Scientist: How does a nanobody grip a surface that mixes greasy side chains with amides and hydroxyls? The target is an ABM domain-containing protein from Gammaproteobacteria.

Target: MIVIRIRLKVDQENKHALLTHLKTEVQKNKTLSGCLTYSLYQDVSESNTYLLYEEWDNLESFNLYKNSAEFQKIMIALSPLLAGPPDSVYYDSEIVGP

Starting nanobody: QVQLVESGGGLVQAGGSLRLSCAVSGRDFTINFMGWFRQAPGKEREFVATINWVTGIKLYADSVKGRFTISRDTAKNMVFLQMNSLKIEDTALYYCAVFGFEDDPARKVMRLLDYWGQGTQVTVSS

In silico complex, binder last:
């Protein structure tokens, strides 16, 4: 299983625009083949910091998404709104139980 | 450091054609997709077309579909925009952009970065 966490920082004036784009794309991306989880969270301690959390069943499914029109659309929309580059961490993971 | 150099802009009559080119140098990151954006005076920068570097999957703005064609040469790290049936409203400064990934293994992160050219002017006259 591929686990991805993406930390997004946004200036206050761009927050509404960022959330408008992400809410739409998050709903669409939940249905992509091999996507197990696709969710957006806000840091309760830093209201301008968001976590995009993704789980994909395997690396092939994630690579198909990364090379997709869906990925291009979300990156085009977000790039001008962010306060800096997104920080992504990718884990090749296994469920520890049961 | 990544650099982009656009070329092929100019003055053309409505209904005419232009071909834009963009070369990417400074190969310190993995290209994911490249594309073209434009900005007319007093307007926000808008998306025109993108192409995925691996698959060749293309995206177009509705305003240019059927008239513009994006293509790539992966061996030369170049992207092209063939603009046909040009209209006065296509007049803008056209920017090349590249979106890619840069690893930072010391911090265990991968960063999505975007780099932009200086732009090439396209002017369509009646």

Colleague: It must cover the greasy parts while giving buried polar groups partners. All structures and outcomes here are computed, and real binding may differ. Numbering runs sequentially along each chain, without an antibody scheme.

Scientist: The first round is Asp114Gln in the binder's CDR3, where Asp hydrogen-bonds to target Ser79. Is it predicted to bind worse than the start?

Colleague: No, about the same, so the start remains the running best. Gln keeps that bond and touches target Pro86, so the charge seems dispensable.

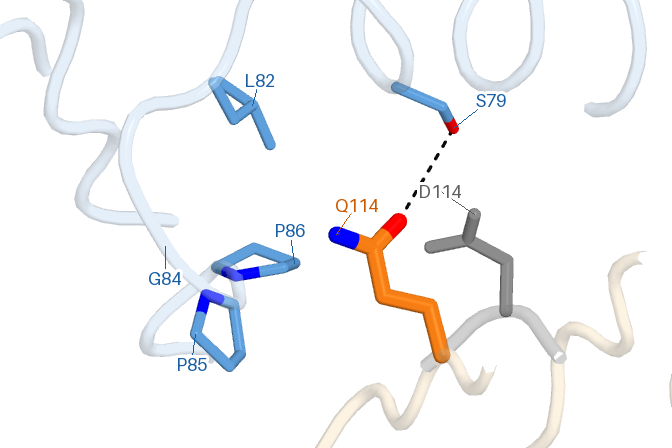
Asp114Gln near target Ser79 and Pro86, with the old side chain gray, the new orange and target residues blue. The close-ups each come from a single predicted structure, whose polar contacts are dashed; some don't hold up in repeat predictions, and the text doesn't count them.

Scientist: CDR2's Leu59 rests on target Gln72 and Lys73. Can Leu59Phe out-bind the running best in the model?

Colleague: No, it falls short. Phe finds no lasting contact, perhaps because a rigid ring fits poorly here.

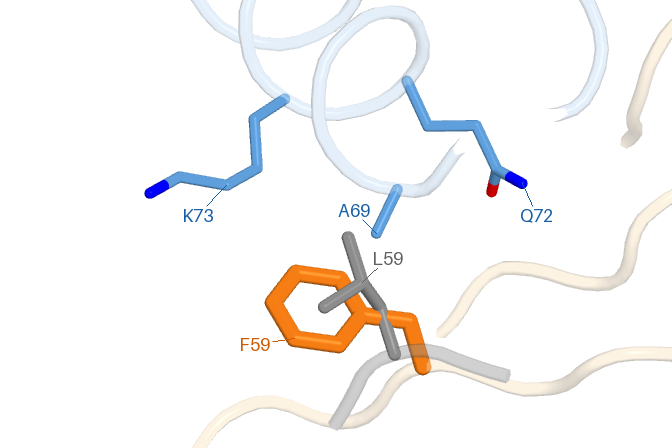
Leu59Phe near target Gln72 and Lys73.

Scientist: CDR1's Phe33 covers target Phe71, Gln72, Met75 and Ile76. Is Phe33Leu predicted to be the better binder?

Colleague: No, comparable, and it is not kept. Leu holds only Gln72 and Met75, suggesting the ring is optional.

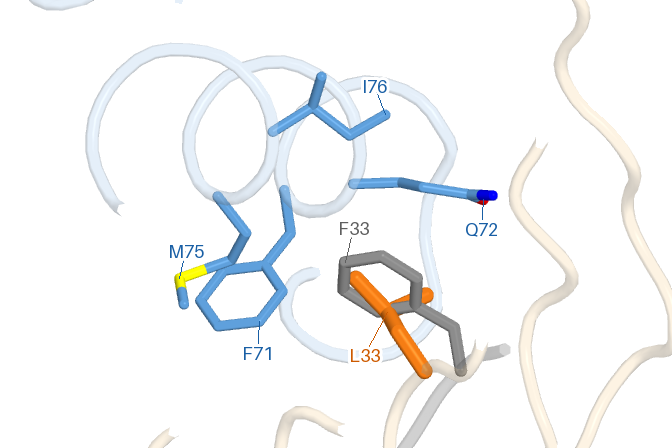
Phe33Leu near target Phe71, Gln72, Met75 and Ile76.

Scientist: Is Phe33Met with Asp114Leu, at those same helix and Ser79 contacts, predicted to bind worse?

Colleague: No, better, and both carry forward. Met33 lies on target Gln72 and Met75, Leu114 on Ser79 and Pro86, and binder Phe37 and Arg45 reach target Pro80. Added nonpolar packing may help, though neither change is isolated.

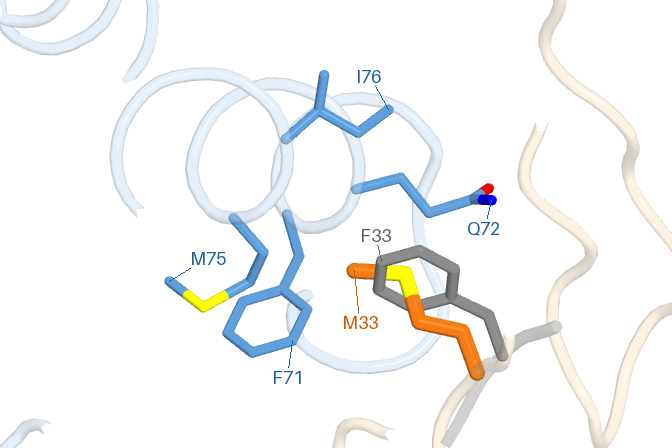
Phe33Met near target Gln72 and Met75.

Scientist: Can Met33His, replacing that contact with target Gln72 and Met75, win in the model?

Colleague: No, it falls short. His touches target Phe71 and Gln72 but leaves Met75, which probably prefers a greasier neighbor.

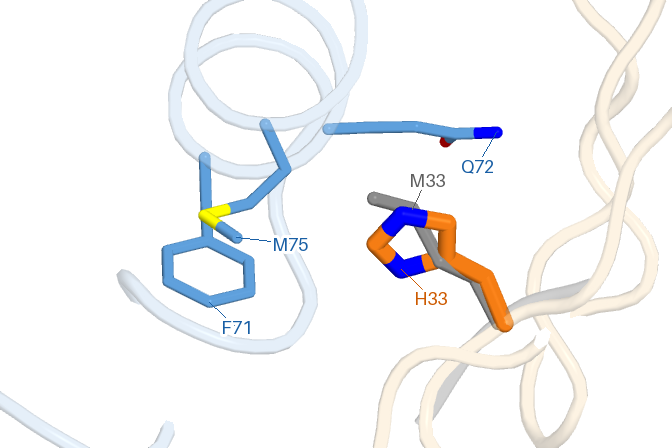
Met33His near target Phe71, Gln72 and Met75.

Scientist: CDR2's Asn52 now only grazes target Lys66, Asn67 and Gln72. Is Asn52Asp predicted to be better?

Colleague: Yes, and it joins the running best. Asp sits against target Asn67 and hydrogen-bonds to it, while binder Met33 reaches target Phe71. A short carboxylate plausibly suits that amide.

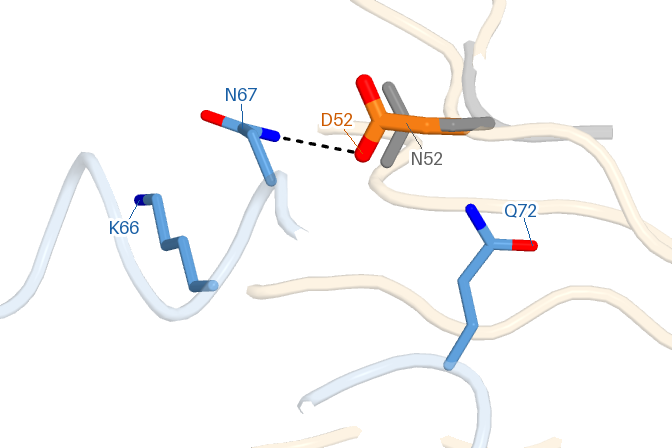
Asn52Asp near target Lys66, Asn67 and Gln72.

Scientist: Next come Ile57Leu, Phe99Trp and Arg111Phe. Ile57 makes a backbone hydrogen bond to target Gln72, Phe99 covers target Met75 and Ser79, and Arg111 skims target Asp87 and Ser88. Is predicted binding worse?

Colleague: Yes, far worse. The model cannot place this variant reliably, so no single change can be blamed.

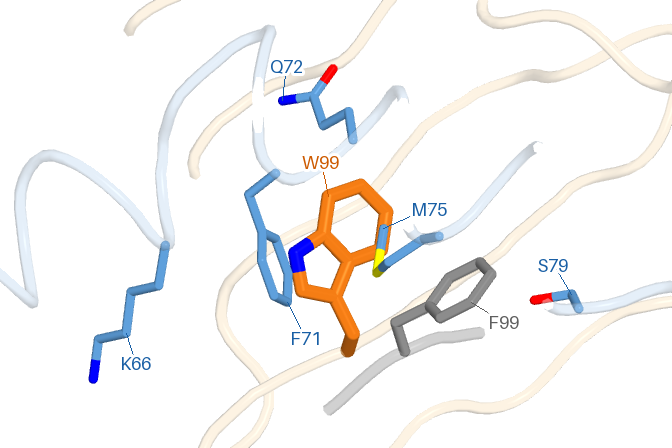
Phe99Trp near target Met75 and Ser79.

Scientist: Binder Thr50 hydrogen-bonds to target Gln72, Leu59 leans on it, and both touch target Ile76. Can Thr50Lys with Leu59His come out ahead in the model?

Colleague: No, it falls far short, without a trustworthy pose. A long, charged lysine beside Ile76 could be costly, but His59 may also contribute.

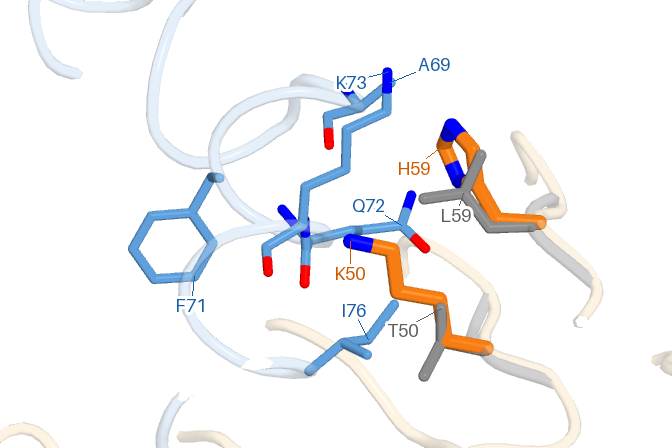
Thr50Lys and Leu59His, overlaid on the earlier pose, near target Gln72 and Ile76.

Scientist: Is Asp52Arg, at the bond to target Asn67, predicted to be better?

Colleague: No, worse. Arg bonds to the backbone of Asn67, but binder Asn32 and Val54 lose their links to that residue, and Ile57 its bond to target Gln72. The long side chain probably disturbs its neighbors.

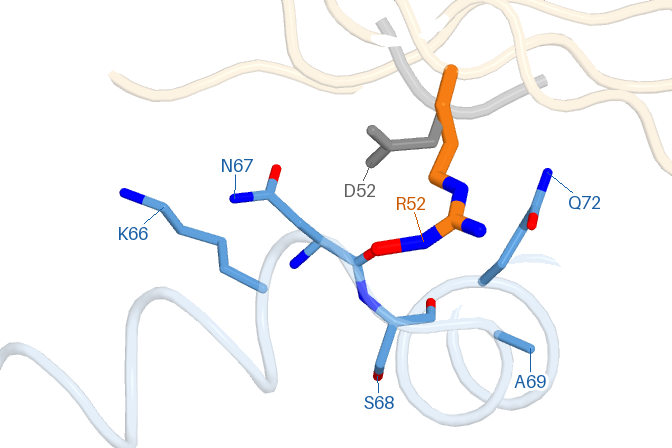
Asp52Arg near target Asn67 and Gln72.

Scientist: Leu59Gly and Arg111Leu replace the contact with target Gln72 and Ile76 and the faint one with Asp87 and Ser88. Is the pair predicted to bind worse?

Colleague: Yes, far worse, and its placement is uncertain. Glycine has no side chain to cover Ile76, though the changes cannot be separated.

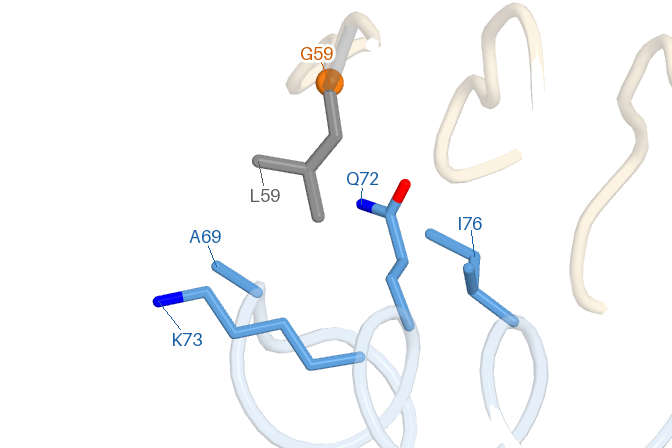
Leu59Gly, overlaid on the earlier pose, near target Gln72 and Ile76.

Scientist: Binder Ile51 brushes target Gln72, Asp52 bonds to Asn67, and Phe99 covers Met75 and Ser79. Can Ile51Ser, Asp52Val and Phe99Tyr together win in the model?

Colleague: No, they fall short. Ser51 stays marginal and Tyr99 adds a hydrogen bond to target Ser79, but Val52 cannot bond to Asn67, which may outweigh that.

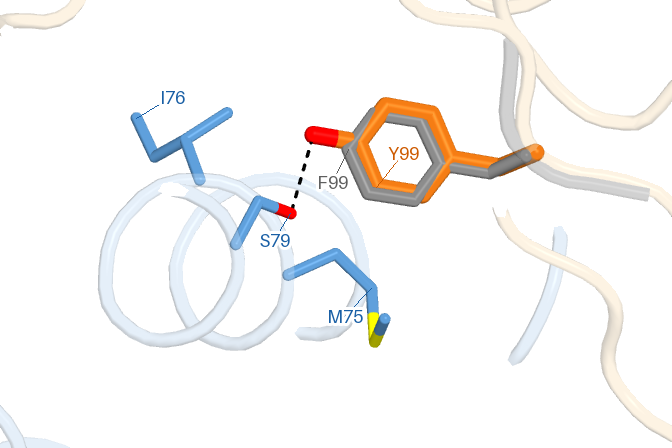
Phe99Tyr near target Met75 and Ser79.

Scientist: Now Asn32Gln, Met110His and Leu114Thr. Asn32 bonds to target Asn67 and the Lys66 backbone. Met110 touches target Phe62 and Tyr90, pairing backbones with the latter, and Leu114 covers Ser79 and Pro86. Is this predicted to be better?

Colleague: No, far worse. Gln32 and His110 keep their hydrogen bonds, but His110 leaves target Phe62 and Thr114 hardly reaches the target. Lost nonpolar contact is a plausible cause.

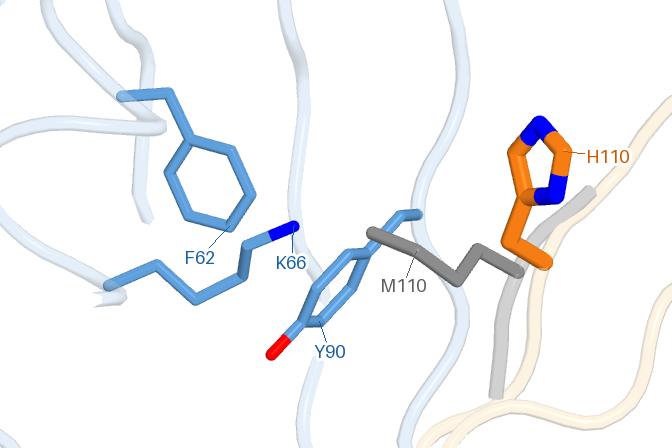
Met110His near target Phe62 and Tyr90.

Scientist: Is Arg111Val alone, beside target Asp87 and Ser88, predicted to bind worse?

Colleague: Yes, worse. Val only grazes Ser88, and binder Arg107 ends up near target Arg5. Repulsion is possible, but the contacts explain little.

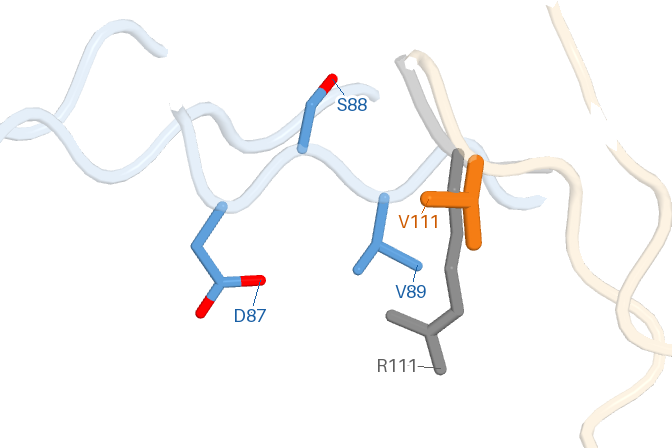
Arg111Val near target Asp87 and Ser88.

Scientist: CDR3's Phe99 covers target Met75 and Ser79, and Phe101 meets target Lys66, Phe71 and Tyr90. Can Phe99Asp with Phe101Tyr out-bind the running best in the model?

Colleague: No, it falls far short, with no dependable pose. Burying a charge against Met75 may hurt, as might the added hydroxyl.

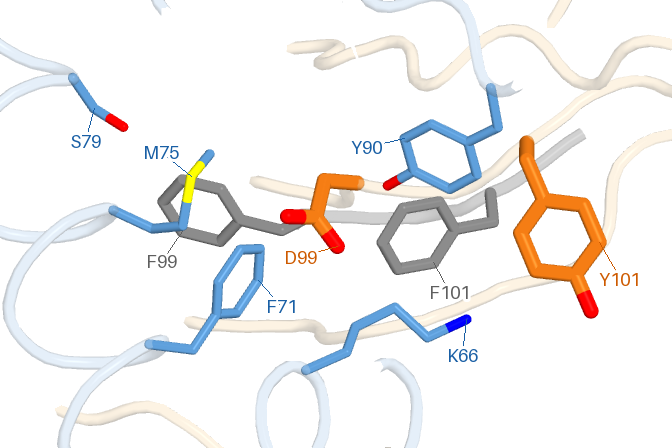
Phe99Asp and Phe101Tyr near target Phe71, Met75, Ser79 and Tyr90.

Scientist: Binder Asn32 bonds to target Lys66 and Asn67, Asp52 bonds to Asn67, and Thr55 skims it. Is Asn32Tyr with Asp52Asn and Thr55Asn predicted to be better?

Colleague: No, worse. Asn55 bonds to the backbone of Asn67, but positions 32 and 52 both lose their bonds to that residue, a likely cost.

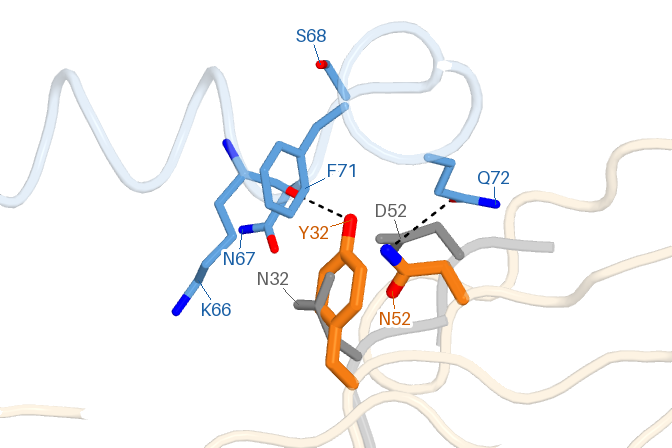
Asn32Tyr and Asp52Asn near target Lys66, Asn67 and Phe71.

Scientist: Take Thr55Asn, Lys58Ile and Phe99Trp. Thr55 skims target Asn67, Lys58 has no stable partner, and Phe99 covers Met75 and Ser79. Is predicted binding worse?

Colleague: No, better, and all three carry forward. Asn55 bonds to the Asn67 backbone, Ile58 brushes target Gln72, and Trp99 keeps its packing while bonding to Ser79. Adding bonds with Asn32 and Asp52 intact may be what helps. Asn55 and Trp99 also occur in losing combinations, so neither earns sole credit.

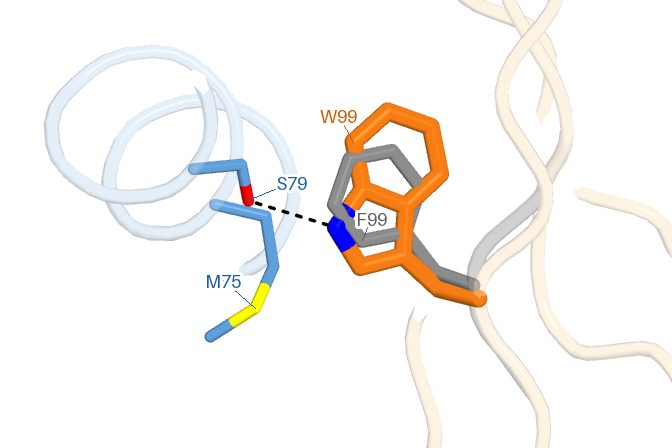
Phe99Trp near target Met75 and Ser79.

Scientist: CDR3's Leu112 lies on target Met75 and Tyr90, with a backbone bond to Ser88. Can Leu112Asp win in the model?

Colleague: No, it falls short. Asp gains a salt bridge to target Lys66 and hydrogen bonds to Ser88 and Tyr90, yet leaves Met75, while binder Asn32 loses its bonds. The new polar contacts apparently fail to repay those losses.

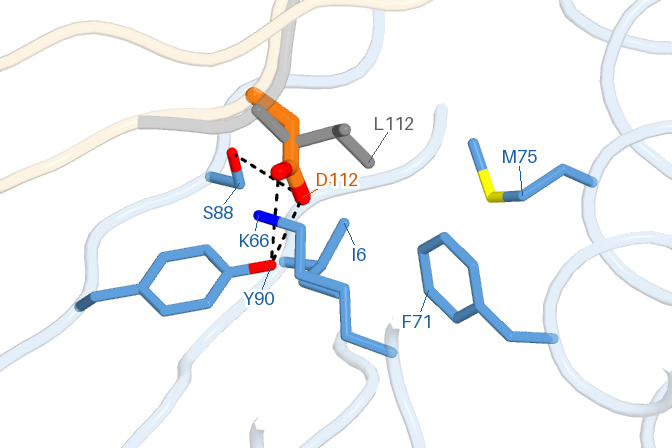
Leu112Asp near target Lys66, Met75, Ser88 and Tyr90.

Scientist: Binder Ile51 brushes target Gln72, while Asp52 and Val54 contact Asn67. Is Ile51Tyr with Asp52Tyr and Val54Ala predicted to be better?

Colleague: No, worse. Tyr52 bonds to target Asn67 and the Lys66 backbone, but binder Asn32 loses those same bonds, perhaps crowded out. Tyr51 and Ala54 make no consistent contact.

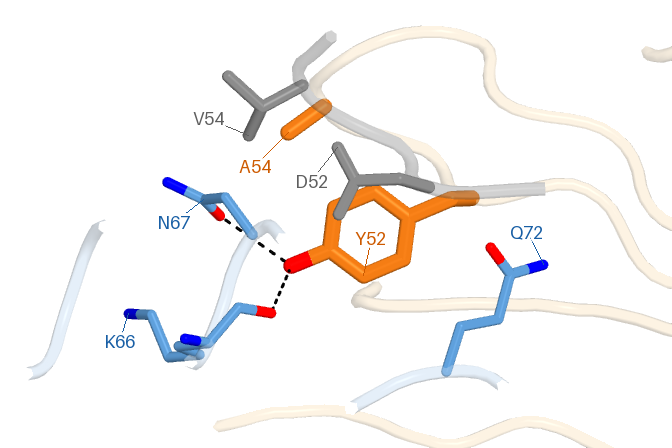
Asp52Tyr and Val54Ala near target Lys66, Asn67 and Gln72.

Scientist: Which design is best overall?

Colleague: The one carrying Phe33Met, Asn52Asp, Thr55Asn, Lys58Ile, Phe99Trp and Asp114Leu. It is predicted to bind far better than the start, with a confidently modelled interface.

Final nanobody: QVQLVESGGGLVQAGGSLRLSCAVSGRDFTINMMGWFRQAPGKEREFVATIDWVNGIILYADSVKGRFTISRDTAKNMVFLQMNSLKIEDTALYYCAVWGFEDDPARKVMRLLLYWGQGTQVTVSS

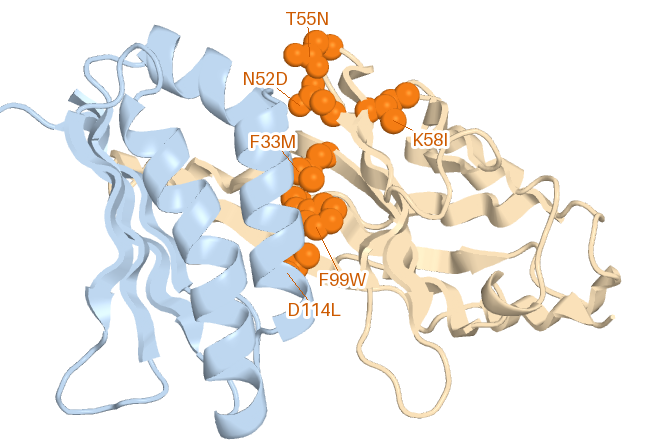
The final complex, with the target pale blue, the binder pale orange and side chains that differ from the start as orange spheres.

Scientist: So what does this target want?

Colleague: Around target Asn67, the predictions favor compact polar groups: binder Asn32 and Asp52, possibly helped by Asn55. Target Gln72 and Ile76 are served by Thr50 and Leu59.

Over target Met75, Ser79, Pro86 and Tyr90, they favor hydrophobic cover: Met33, Leu112, Leu114 and an aromatic at 99, where Trp also donates a hydrogen bond. Binder Phe101 and Met110 extend that cover to target Phe62, and the CDR3 backbone bonds to target Ser88 and Tyr90.

They disfavor bulk at 52, a ring at 59, His at 33 and charge beside Met75. Every variant replacing binder Arg111 also fares worse, despite its faint contact. An extra hydrogen bond or salt bridge is not expected to help when it displaces the existing network.